# Fitting an antibody to a GIY-YIG domain

How can an antibody cover bulky tryptophan rings while satisfying the charged side chains around them? That is the problem posed by a largely helical site on this target, a bacterial GIY-YIG domain-containing protein.

Target sequence: MFCRDLFVKTYYVYILASKPNGTLYIGVTSDLIRRVYEHKTGAVPGFTKQYGVHRLVYYEMTSDVHTAIEREKQLKKWNRAWKIDLIERTNLDWRDLSDDLSGSPLSRG

Starting antibody Fv: VH: QVQLQESGPGLVKPSQTLSLTCSFSGFSLTTSFQGVGWIRQPSGKGLEWLAHIEFDGFTDYNPSLKSRLTISKDTSKNQVSLKITSVTAADTAVYFCARLGPKRPTFDSWGQGTLVTVSS VL: DIQMTQSTSSLSASVGDRVTITCRASQSISGNLNWYQQKPGKAVKLLIYWANKLQSGVPSRFSGSGSGTDYTLTISSLQQEDFATYFCQQNYSSAYTFGQGTKLEIK

Structure prediction before any mutation:
Amino acid sequence: MFCRDLFVKTYYVYILASKPNGTLYIGVTSDLIRRVYEHKTGAVPGFTKQYGVHRLVYYEMTSDVHTAIEREKQLKKWNRAWKIDLIERTNLDWRDLSDDLSGSPLSRG
Amino acid sequence: QVQLQESGPGLVKPSQTLSLTCSFSGFSLTTSFQGVGWIRQPSGKGLEWLAHIEFDGFTDYNPSLKSRLTISKDTSKNQVSLKITSVTAADTAVYFCARLGPKRPTFDSWGQGTLVTVSS
Amino acid sequence: DIQMTQSTSSLSASVGDRVTITCRASQSISGNLNWYQQKPGKAVKLLIYWANKLQSGVPSRFSGSGSGTDYTLTISSLQQEDFATYFCQQNYSSAYTFGQGTKLEIK
Repeated sequence: MFCRDLFVKTYYVYILASKPNGTLYIGVTSDLIRRVYEHKTGAVPGFTKQYGVHRLVYYEMTSDVHTAIEREKQLKKWNRAWKIDLIERTNLDWRDLSDDLSGSPLSRG
Repeated sequence: QVQLQESGPGLVKPSQTLSLTCSFSGFSLTTSFQGVGWIRQPSGKGLEWLAHIEFDGFTDYNPSLKSRLTISKDTSKNQVSLKITSVTAADTAVYFCARLGPKRPTFDSWGQGTLVTVSS
Repeated sequence: DIQMTQSTSSLSASVGDRVTITCRASQSISGNLNWYQQKPGKAVKLLIYWANKLQSGVPSRFSGSGSGTDYTLTISSLQQEDFATYFCQQNYSSAYTFGQGTKLEIK
């Protein structure tokens, strides 16, 4: 729906992992599908490319950009055990959640 | 066994600084990924989070009260302290300290609380 | 601040009843919701974390559910020791706000 798309912006706070219980990366984006794709293809230089941190193990959504930014900062400060508990609340097996993202050309194709 | 105990002055006059101490046992803030927080409850009312401090010294404060709050720890004594400046009658409450747990950021063990009354 | 509303301040029930307590957040908290029990003269007790996970040592008659903005605590068969005040709390965003509480009283 044209009008709904124009008035609602979704922000994602997400966690990537190298493997189950592996190295973690926390980010925020307005386009989760594109951002995960960029991480997986190595299109973005830096930590995730250098350490192979590409598996999307957790994400959450908000329509408030300030909430998303503050949540990302909060999660970055969390100790590792708290991050693991958060991931395992909804993703006990540390599945790559990018496979579940609807409408992604890569996940469909 | 995790235990926490609050201590405070009982009675404080308006405009003064309220000082509270949480003494705890059964865990330490030196080597475990934990914290201690303060929550208060005015008589007949709900609970209000005030602040917490984590093992590495990170502190977080309720934004509405931040300018009046200071939380600190003495890791060698297993103590966490809270100061509230410029108190008024609205600061009359039971004050609890609680452990912010090692596995998740929840208050999983609480003290019994200590009543503080702000009165002239 | 995210406001947490428990629409019922007091609820009367009998031993053996199934009791449901509700909590509503002013915005989505993505399951970052805890339930606590308070009795006079005793330390506050964590019952439920992550909306529906039972804290160690809490009886299985307690359960939590909900998502987004709407959450519930259920006691499947009320016991004498369950008469207390129950608070929800969001731990998604500072100030990690509590609901005002629901007092569960003997009928």

Numbering runs sequentially along each chain. All structures and outcomes here are computed predictions, with no experiment behind them. Each replacement is made in the working design, the best so far, and judged against it.

## Heavy-chain CDR3 and CDR1

Q: Heavy-chain Pro102 makes a backbone hydrogen bond to target Trp82. Is Pro102Gly likely to make the binder stickier?

A: No, it is predicted to be less sticky. No reliable pose emerges, perhaps because glycine loosens a loop that proline holds in shape.

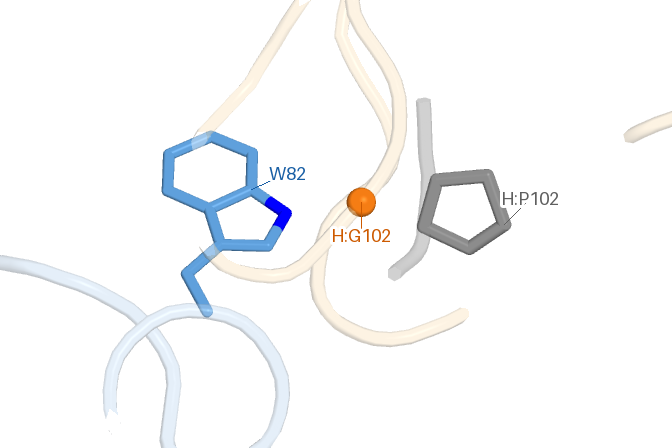
Heavy-chain Pro102Gly is laid onto the earlier pose, with the old residue gray, the new one orange and target Trp82 blue. Each close-up shows one of several predicted models, with close polar atoms joined by dashes; the text counts only contacts that most of the models share.

Q: Heavy-chain Phe33 rests against target Asn79. Does Phe33Leu raise binding?

A: It does in the prediction, and this becomes the working design. Leucine also rests against Asn79, so the ring seems unnecessary, though the contacts do not explain the gain.

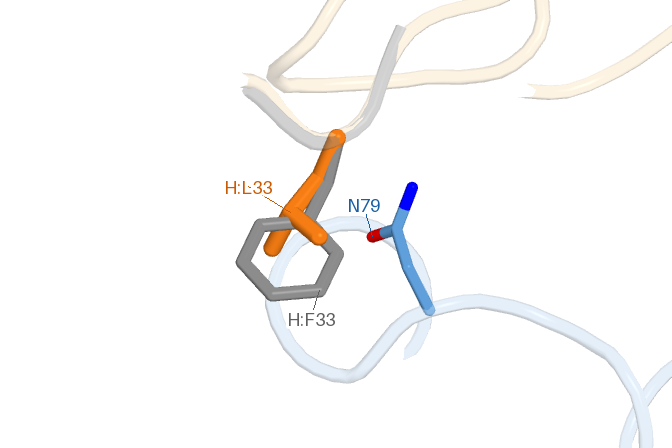
Heavy-chain Phe33Leu is shown beside target Asn79.

## Light-chain CDR3 and CDR2

Q: Light-chain Asn91 only grazes target Arg71 and Gln74. Could you tell whether Asn91Ile improves affinity?

A: Yes, predicted affinity improves, and the replacement is carried forward. Isoleucine brushes target Arg71 and Trp78, whose ring may prefer a nonpolar neighbor. Changes elsewhere may also contribute: heavy-chain Glu54 gains a hydrogen bond to target Asn79, heavy-chain Asp60 a salt bridge to target Lys77, and light-chain Gln27 contact with target Thr67. Meanwhile, heavy-chain Leu33 leaves target Asn79, and heavy-chain Gly101 loses its backbone bond to target Trp82.

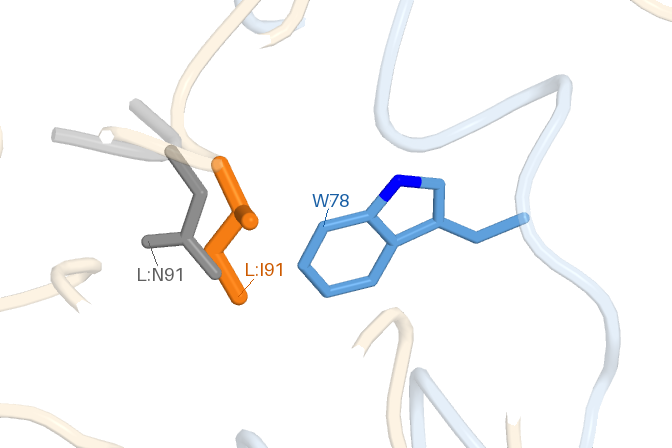
Light-chain Asn91Ile is shown beside target Trp78.

Q: Light-chain Trp50 lies against target Trp78, Leu86 and Arg89 and hydrogen-bonds to Asp85. What does Trp50Asn do to the strength of the complex?

A: It weakens the modelled complex. Asparagine reaches only Arg89, the pose shifts, and heavy-chain Pro102 loses its backbone bond to target Trp82. A small amide probably cannot span this broad patch.

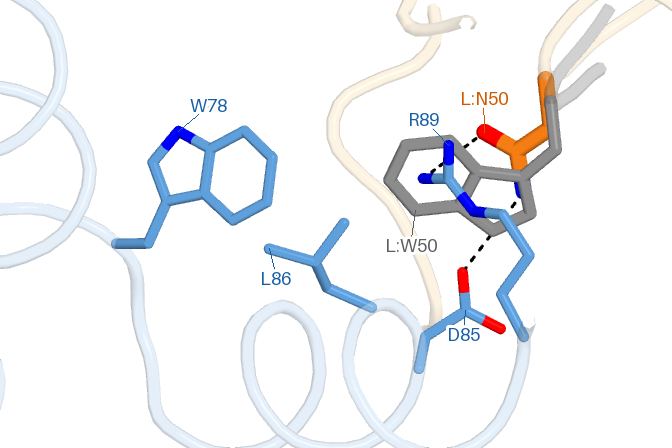
Light-chain Trp50Asn is shown with target Trp78, Asp85, Leu86 and Arg89.

## The CDR3 loops

Q: Heavy-chain Pro105 nestles against target Trp78 and Trp82. Is Pro105Met harmful or helpful to the complex?

A: It is predicted to be very harmful, leaving no trustworthy pose. A long, flexible chain may fit poorly where the compact ring sits.

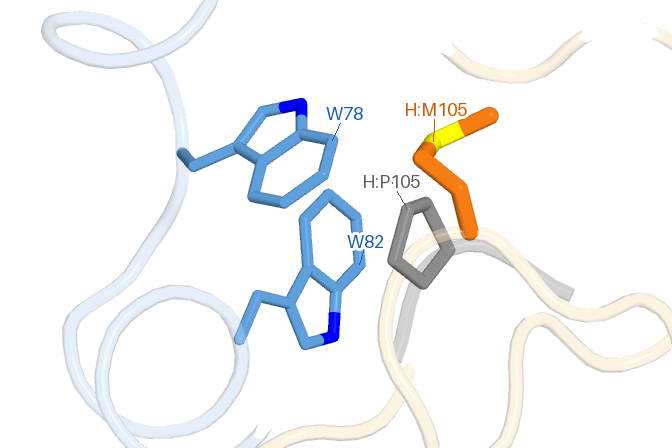
Heavy-chain Pro105Met is laid onto the earlier pose beside target Trp78 and Trp82.

Q: Light-chain Ser94 just skims target Gln74. Would you expect Ser94Leu to help the binder engage the target?

A: No, it is expected to hinder engagement greatly. Leucine finds no steady contact. Heavy-chain Lys103 gains contact with target Asp85, but light-chain Tyr96 loses its packing against target Gln74 and its hydrogen bond to Trp78. The added bulk may disturb the light-chain loop.

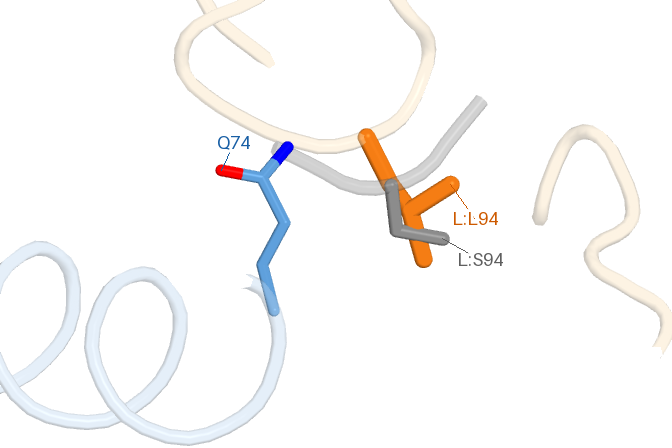
Light-chain Ser94Leu is shown beside target Gln74.

## The CDR1 loops

Q: Heavy-chain Leu33 now makes only glancing contact with target Ala81. Is Leu33Asp likely to make the binder stickier?

A: Yes, it is predicted to be stickier, and this becomes the working design. Aspartate settles against Ala81, and heavy-chain Lys103 meets target Asp85, although heavy-chain Pro102 loses its backbone bond to target Trp82. Aspartate forms no salt bridge, so its small size and polarity may be what suits this spot.

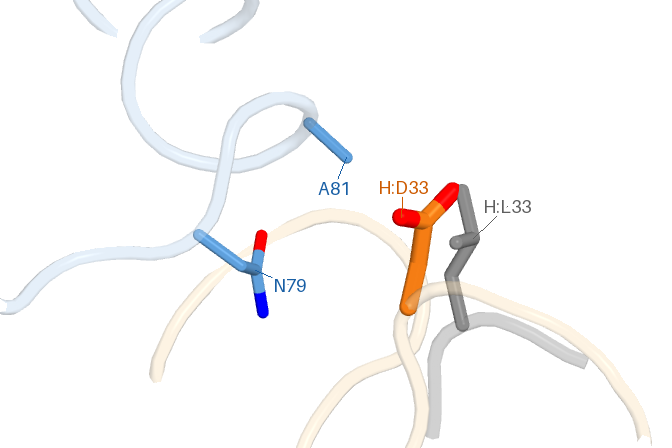
Heavy-chain Leu33Asp is shown with target Asn79 and Ala81.

Q: Light-chain Gln27 touches and hydrogen-bonds to target Thr67. Does Gln27Leu raise binding?

A: It doesn't; predicted binding is about flat, and glutamine stays. Leucine keeps the contact without the hydrogen bond, suggesting that this bond adds little.

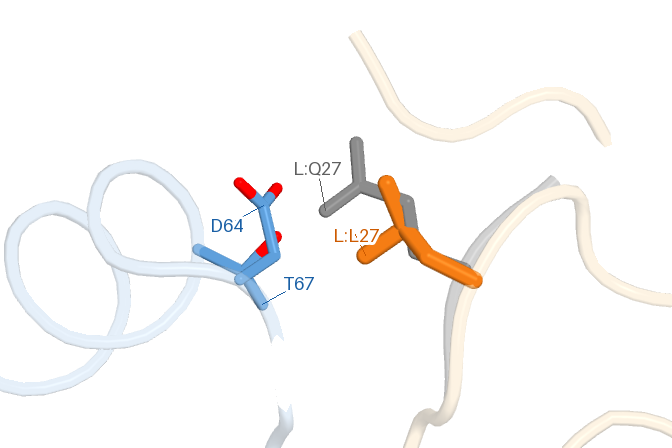
Light-chain Gln27Leu is shown with target Asp64 and Thr67.

## Around the target's tryptophans

Q: Heavy-chain Pro105 still sits against target Trp78 and Trp82. Could you tell whether Pro105Leu improves affinity?

A: No, predicted affinity drops sharply, with no dependable pose. Being hydrophobic is apparently not enough here.

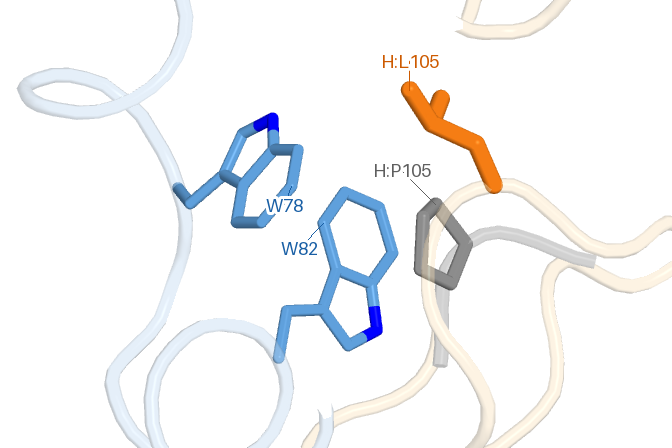
Heavy-chain Pro105Leu is shown with target Trp78 and Trp82.

Q: Valine is closer in size to the proline touching those tryptophans. What does heavy-chain Pro105Val do to the strength of the complex?

A: It greatly weakens the predicted complex, and the pose is again uncertain. Since methionine, leucine and valine all fare badly, proline's ring shape and backbone restraint probably matter more than size alone.

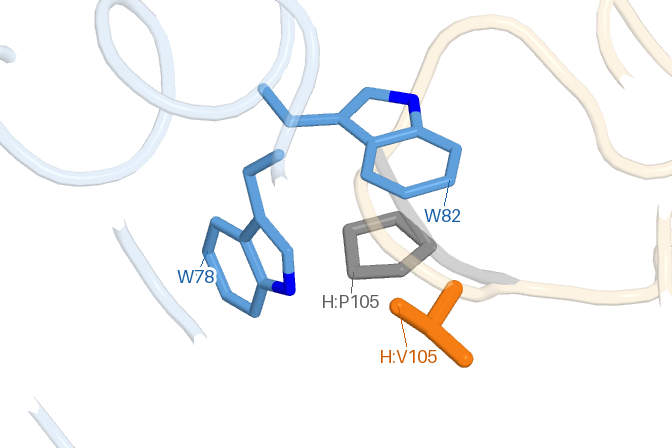
Heavy-chain Pro105Val is laid onto the earlier pose beside target Trp78 and Trp82.

Q: Light-chain Tyr96 leans on target Gln74 and hydrogen-bonds to both it and Trp78. Is Tyr96Ser harmful or helpful?

A: Neither; it is computed to be roughly neutral and is not kept. Serine has no steady contact. The salt bridge to target Lys77 goes, as do light-chain Gln27's packing against target Thr67 and light-chain Tyr92's hydrogen bond to target Glu60. New backbone bonds may compensate, joining heavy-chain Pro102 to target Trp82 and light-chain Ile91 to target Gln74.

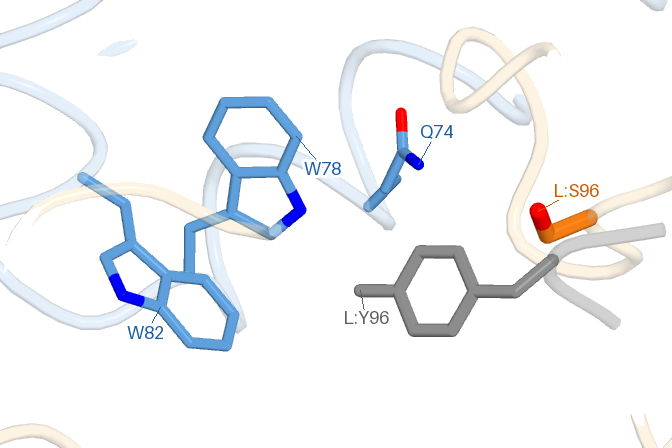
Light-chain Tyr96Ser is shown with target Gln74, Trp78 and Trp82.

Q: Heavy-chain Lys103 lies against target Asp85. Would you expect Lys103Ser to help engagement?

A: No, modelled engagement seems unaffected, so lysine stays. Serine only brushes target Ala81, Trp82 and Asp85. Lysine may be dispensable because heavy-chain Arg104 supplies the salt bridge to that aspartate.

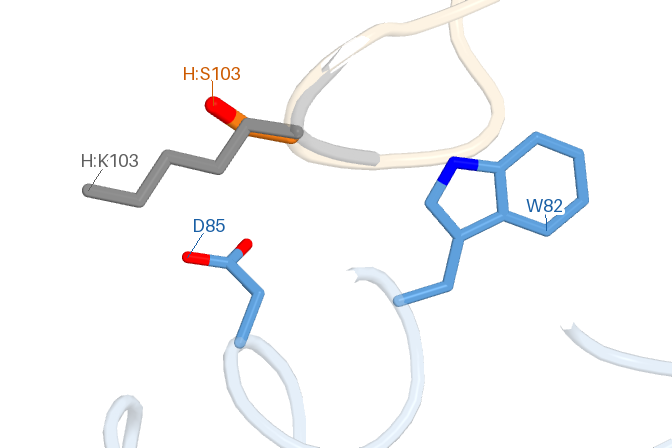
Heavy-chain Lys103Ser is shown with target Trp82 and Asp85.

Q: In the current working design, light-chain Trp50 covers target Trp78, Asp85, Leu86 and Arg89, hydrogen-bonding to Asp85. Is Trp50Asn likely to make this version stickier?

A: No, it is predicted to be far less sticky. Asparagine keeps the Asp85 bond and Arg89 contact. Heavy-chain Asp33 gains contact with target Asn79, while light-chain Tyr96 loses its bond to target Trp78. Both Trp50Asn designs suggest that the indole's broad surface is what counts.

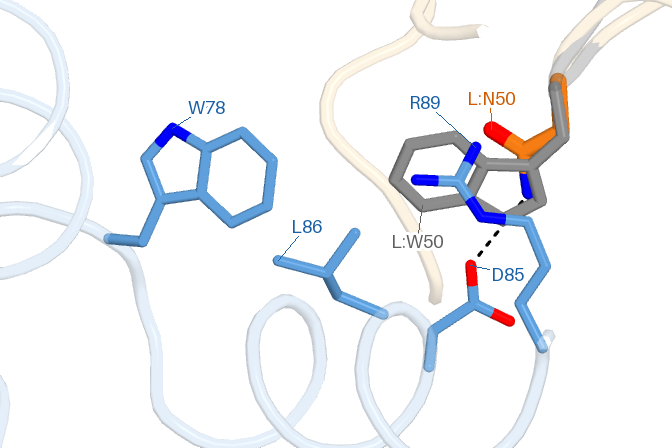
Light-chain Trp50Asn is shown with target Trp78, Asp85, Leu86 and Arg89.

Q: Heavy-chain Leu100 presses against target Trp82. Does Leu100Tyr raise binding?

A: It doesn't; it lowers predicted binding greatly. Tyrosine still meets Trp82, and heavy-chain Pro102 regains its backbone bond there. However, heavy-chain Asp33 trades target Ala81 for Asn79, and heavy-chain Glu54 and Asp60 lose their links to target Asn79 and Lys77. The larger ring may push these polar partners out of alignment.

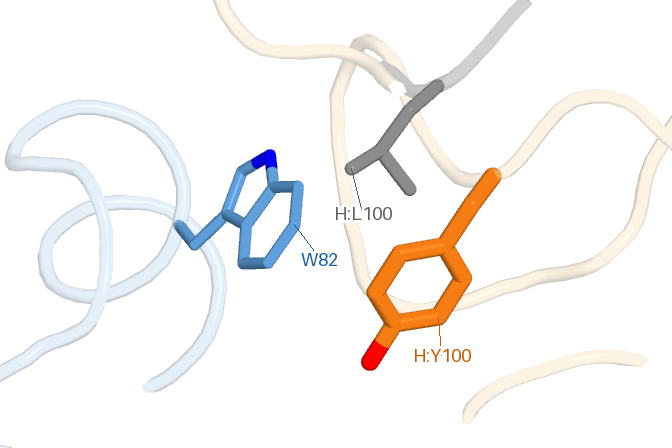
Heavy-chain Leu100Tyr is shown beside target Trp82.

## Heavy-chain CDR2 and the CDR3 loops

Q: Heavy-chain Phe58 rests on target Lys77. Could you tell whether Phe58Trp improves affinity?

A: No, predicted affinity drops. Tryptophan keeps that contact, and heavy-chain Pro102 regains its bond to target Trp82. But heavy-chain Asp60 loses its salt bridge to target Lys77, and light-chain Tyr96 its packing against target Gln74. The bigger ring may crowd the charge pair.

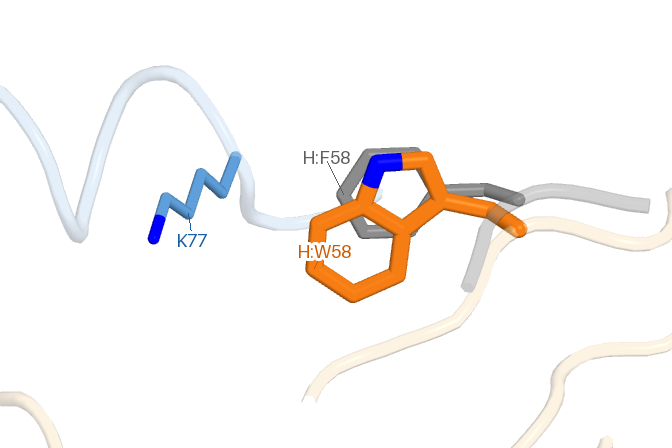
Heavy-chain Phe58Trp is shown beside target Lys77.

Q: With heavy-chain Asp33 now in place, heavy-chain Pro105 still contacts target Trp78 and Trp82. What does Pro105Met do to this complex?

A: It severely weakens it in the model, again without a credible pose. The preference for proline appears to hold in both settings.

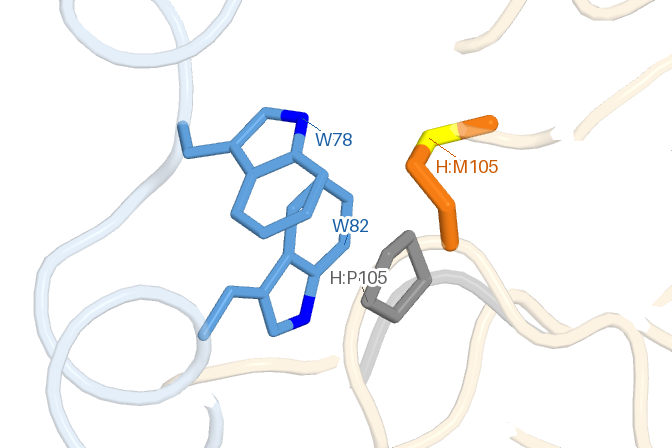
Heavy-chain Pro105Met is laid onto the earlier pose beside target Trp78 and Trp82.

Q: Light-chain Tyr92 lies across target Glu60, Thr67 and Arg71, hydrogen-bonding to Glu60 and, through a backbone contact, Arg71. Is Tyr92Asp harmful or helpful?

A: It is predicted to be very harmful, and the binder cannot be placed reliably. Losing the ring and putting a negative charge near target Glu60 could both contribute.

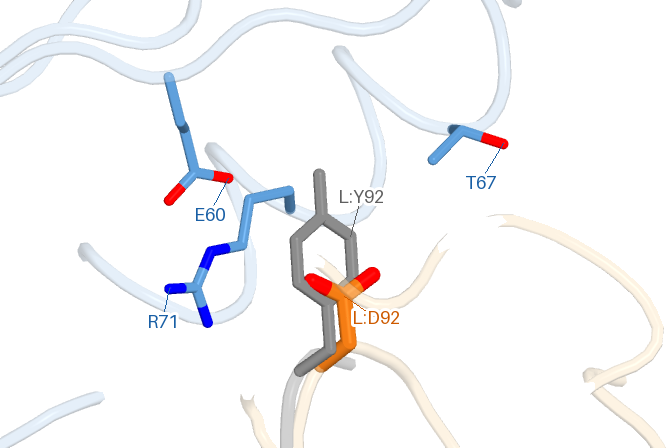
Light-chain Tyr92Asp is laid onto the earlier pose beside target Glu60, Thr67 and Arg71.

Q: Heavy-chain Gly101 scarcely reaches target Trp82. Would you expect Gly101Trp to help engagement?

A: No, it is expected to hinder engagement badly, and no convincing pose appears. There may be no room for an indole, or the loop may need glycine's backbone freedom.

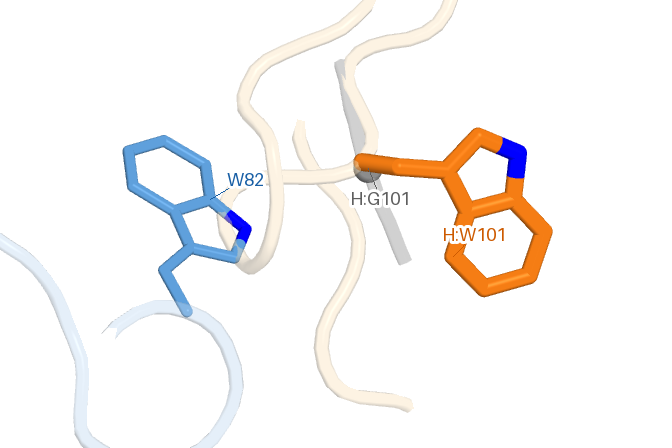
Heavy-chain Gly101Trp is laid onto the earlier pose beside target Trp82.

## The whole interface

The best design combines heavy-chain Phe33Asp, reached through leucine, with light-chain Asn91Ile. It ranks far above the start, and its interface is predicted with confidence.

Final sequence: VH: QVQLQESGPGLVKPSQTLSLTCSFSGFSLTTSDQGVGWIRQPSGKGLEWLAHIEFDGFTDYNPSLKSRLTISKDTSKNQVSLKITSVTAADTAVYFCARLGPKRPTFDSWGQGTLVTVSS VL: DIQMTQSTSSLSASVGDRVTITCRASQSISGNLNWYQQKPGKAVKLLIYWANKLQSGVPSRFSGSGSGTDYTLTISSLQQEDFATYFCQQIYSSAYTFGQGTKLEIK

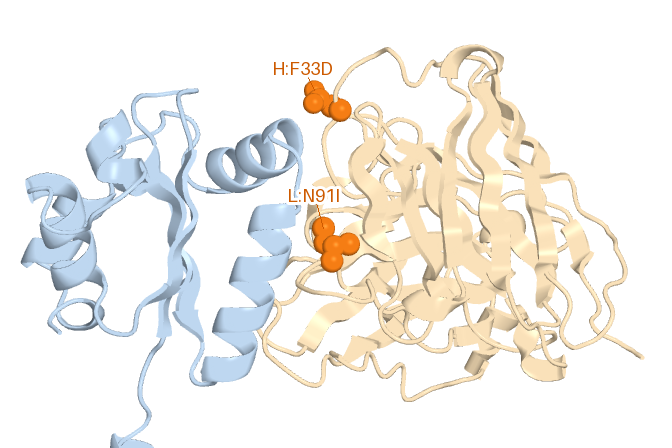
The final complex shows the target in pale blue and the binder in pale orange, with side chains that differ from the start as orange spheres.

The predictions favor a close fit around target Trp78 and Trp82: proline at heavy-chain 105, leucine at heavy-chain 100, nonpolar isoleucine at light-chain 91 and a broad tryptophan at light-chain 50. They also favor keeping heavy-chain Gly101 and Pro102, probably for loop shape.

Around that center, they favor light-chain Tyr92 against target Glu60, Thr67 and Arg71, heavy-chain Phe58 against target Lys77, and small, polar aspartate at heavy-chain 33. Heavy-chain Asp60 and Arg104 pair with target Lys77 and Asp85, though neither is tested by replacement. Light-chain 27 and 96 and heavy-chain 103 each tolerate the replacement tried.

The changes to avoid, by these predictions, are replacing either heavy-chain CDR3 proline, stripping the ring from light-chain 50 or 92, and adding bulk at heavy-chain 58, 100 or 101 or light-chain 94.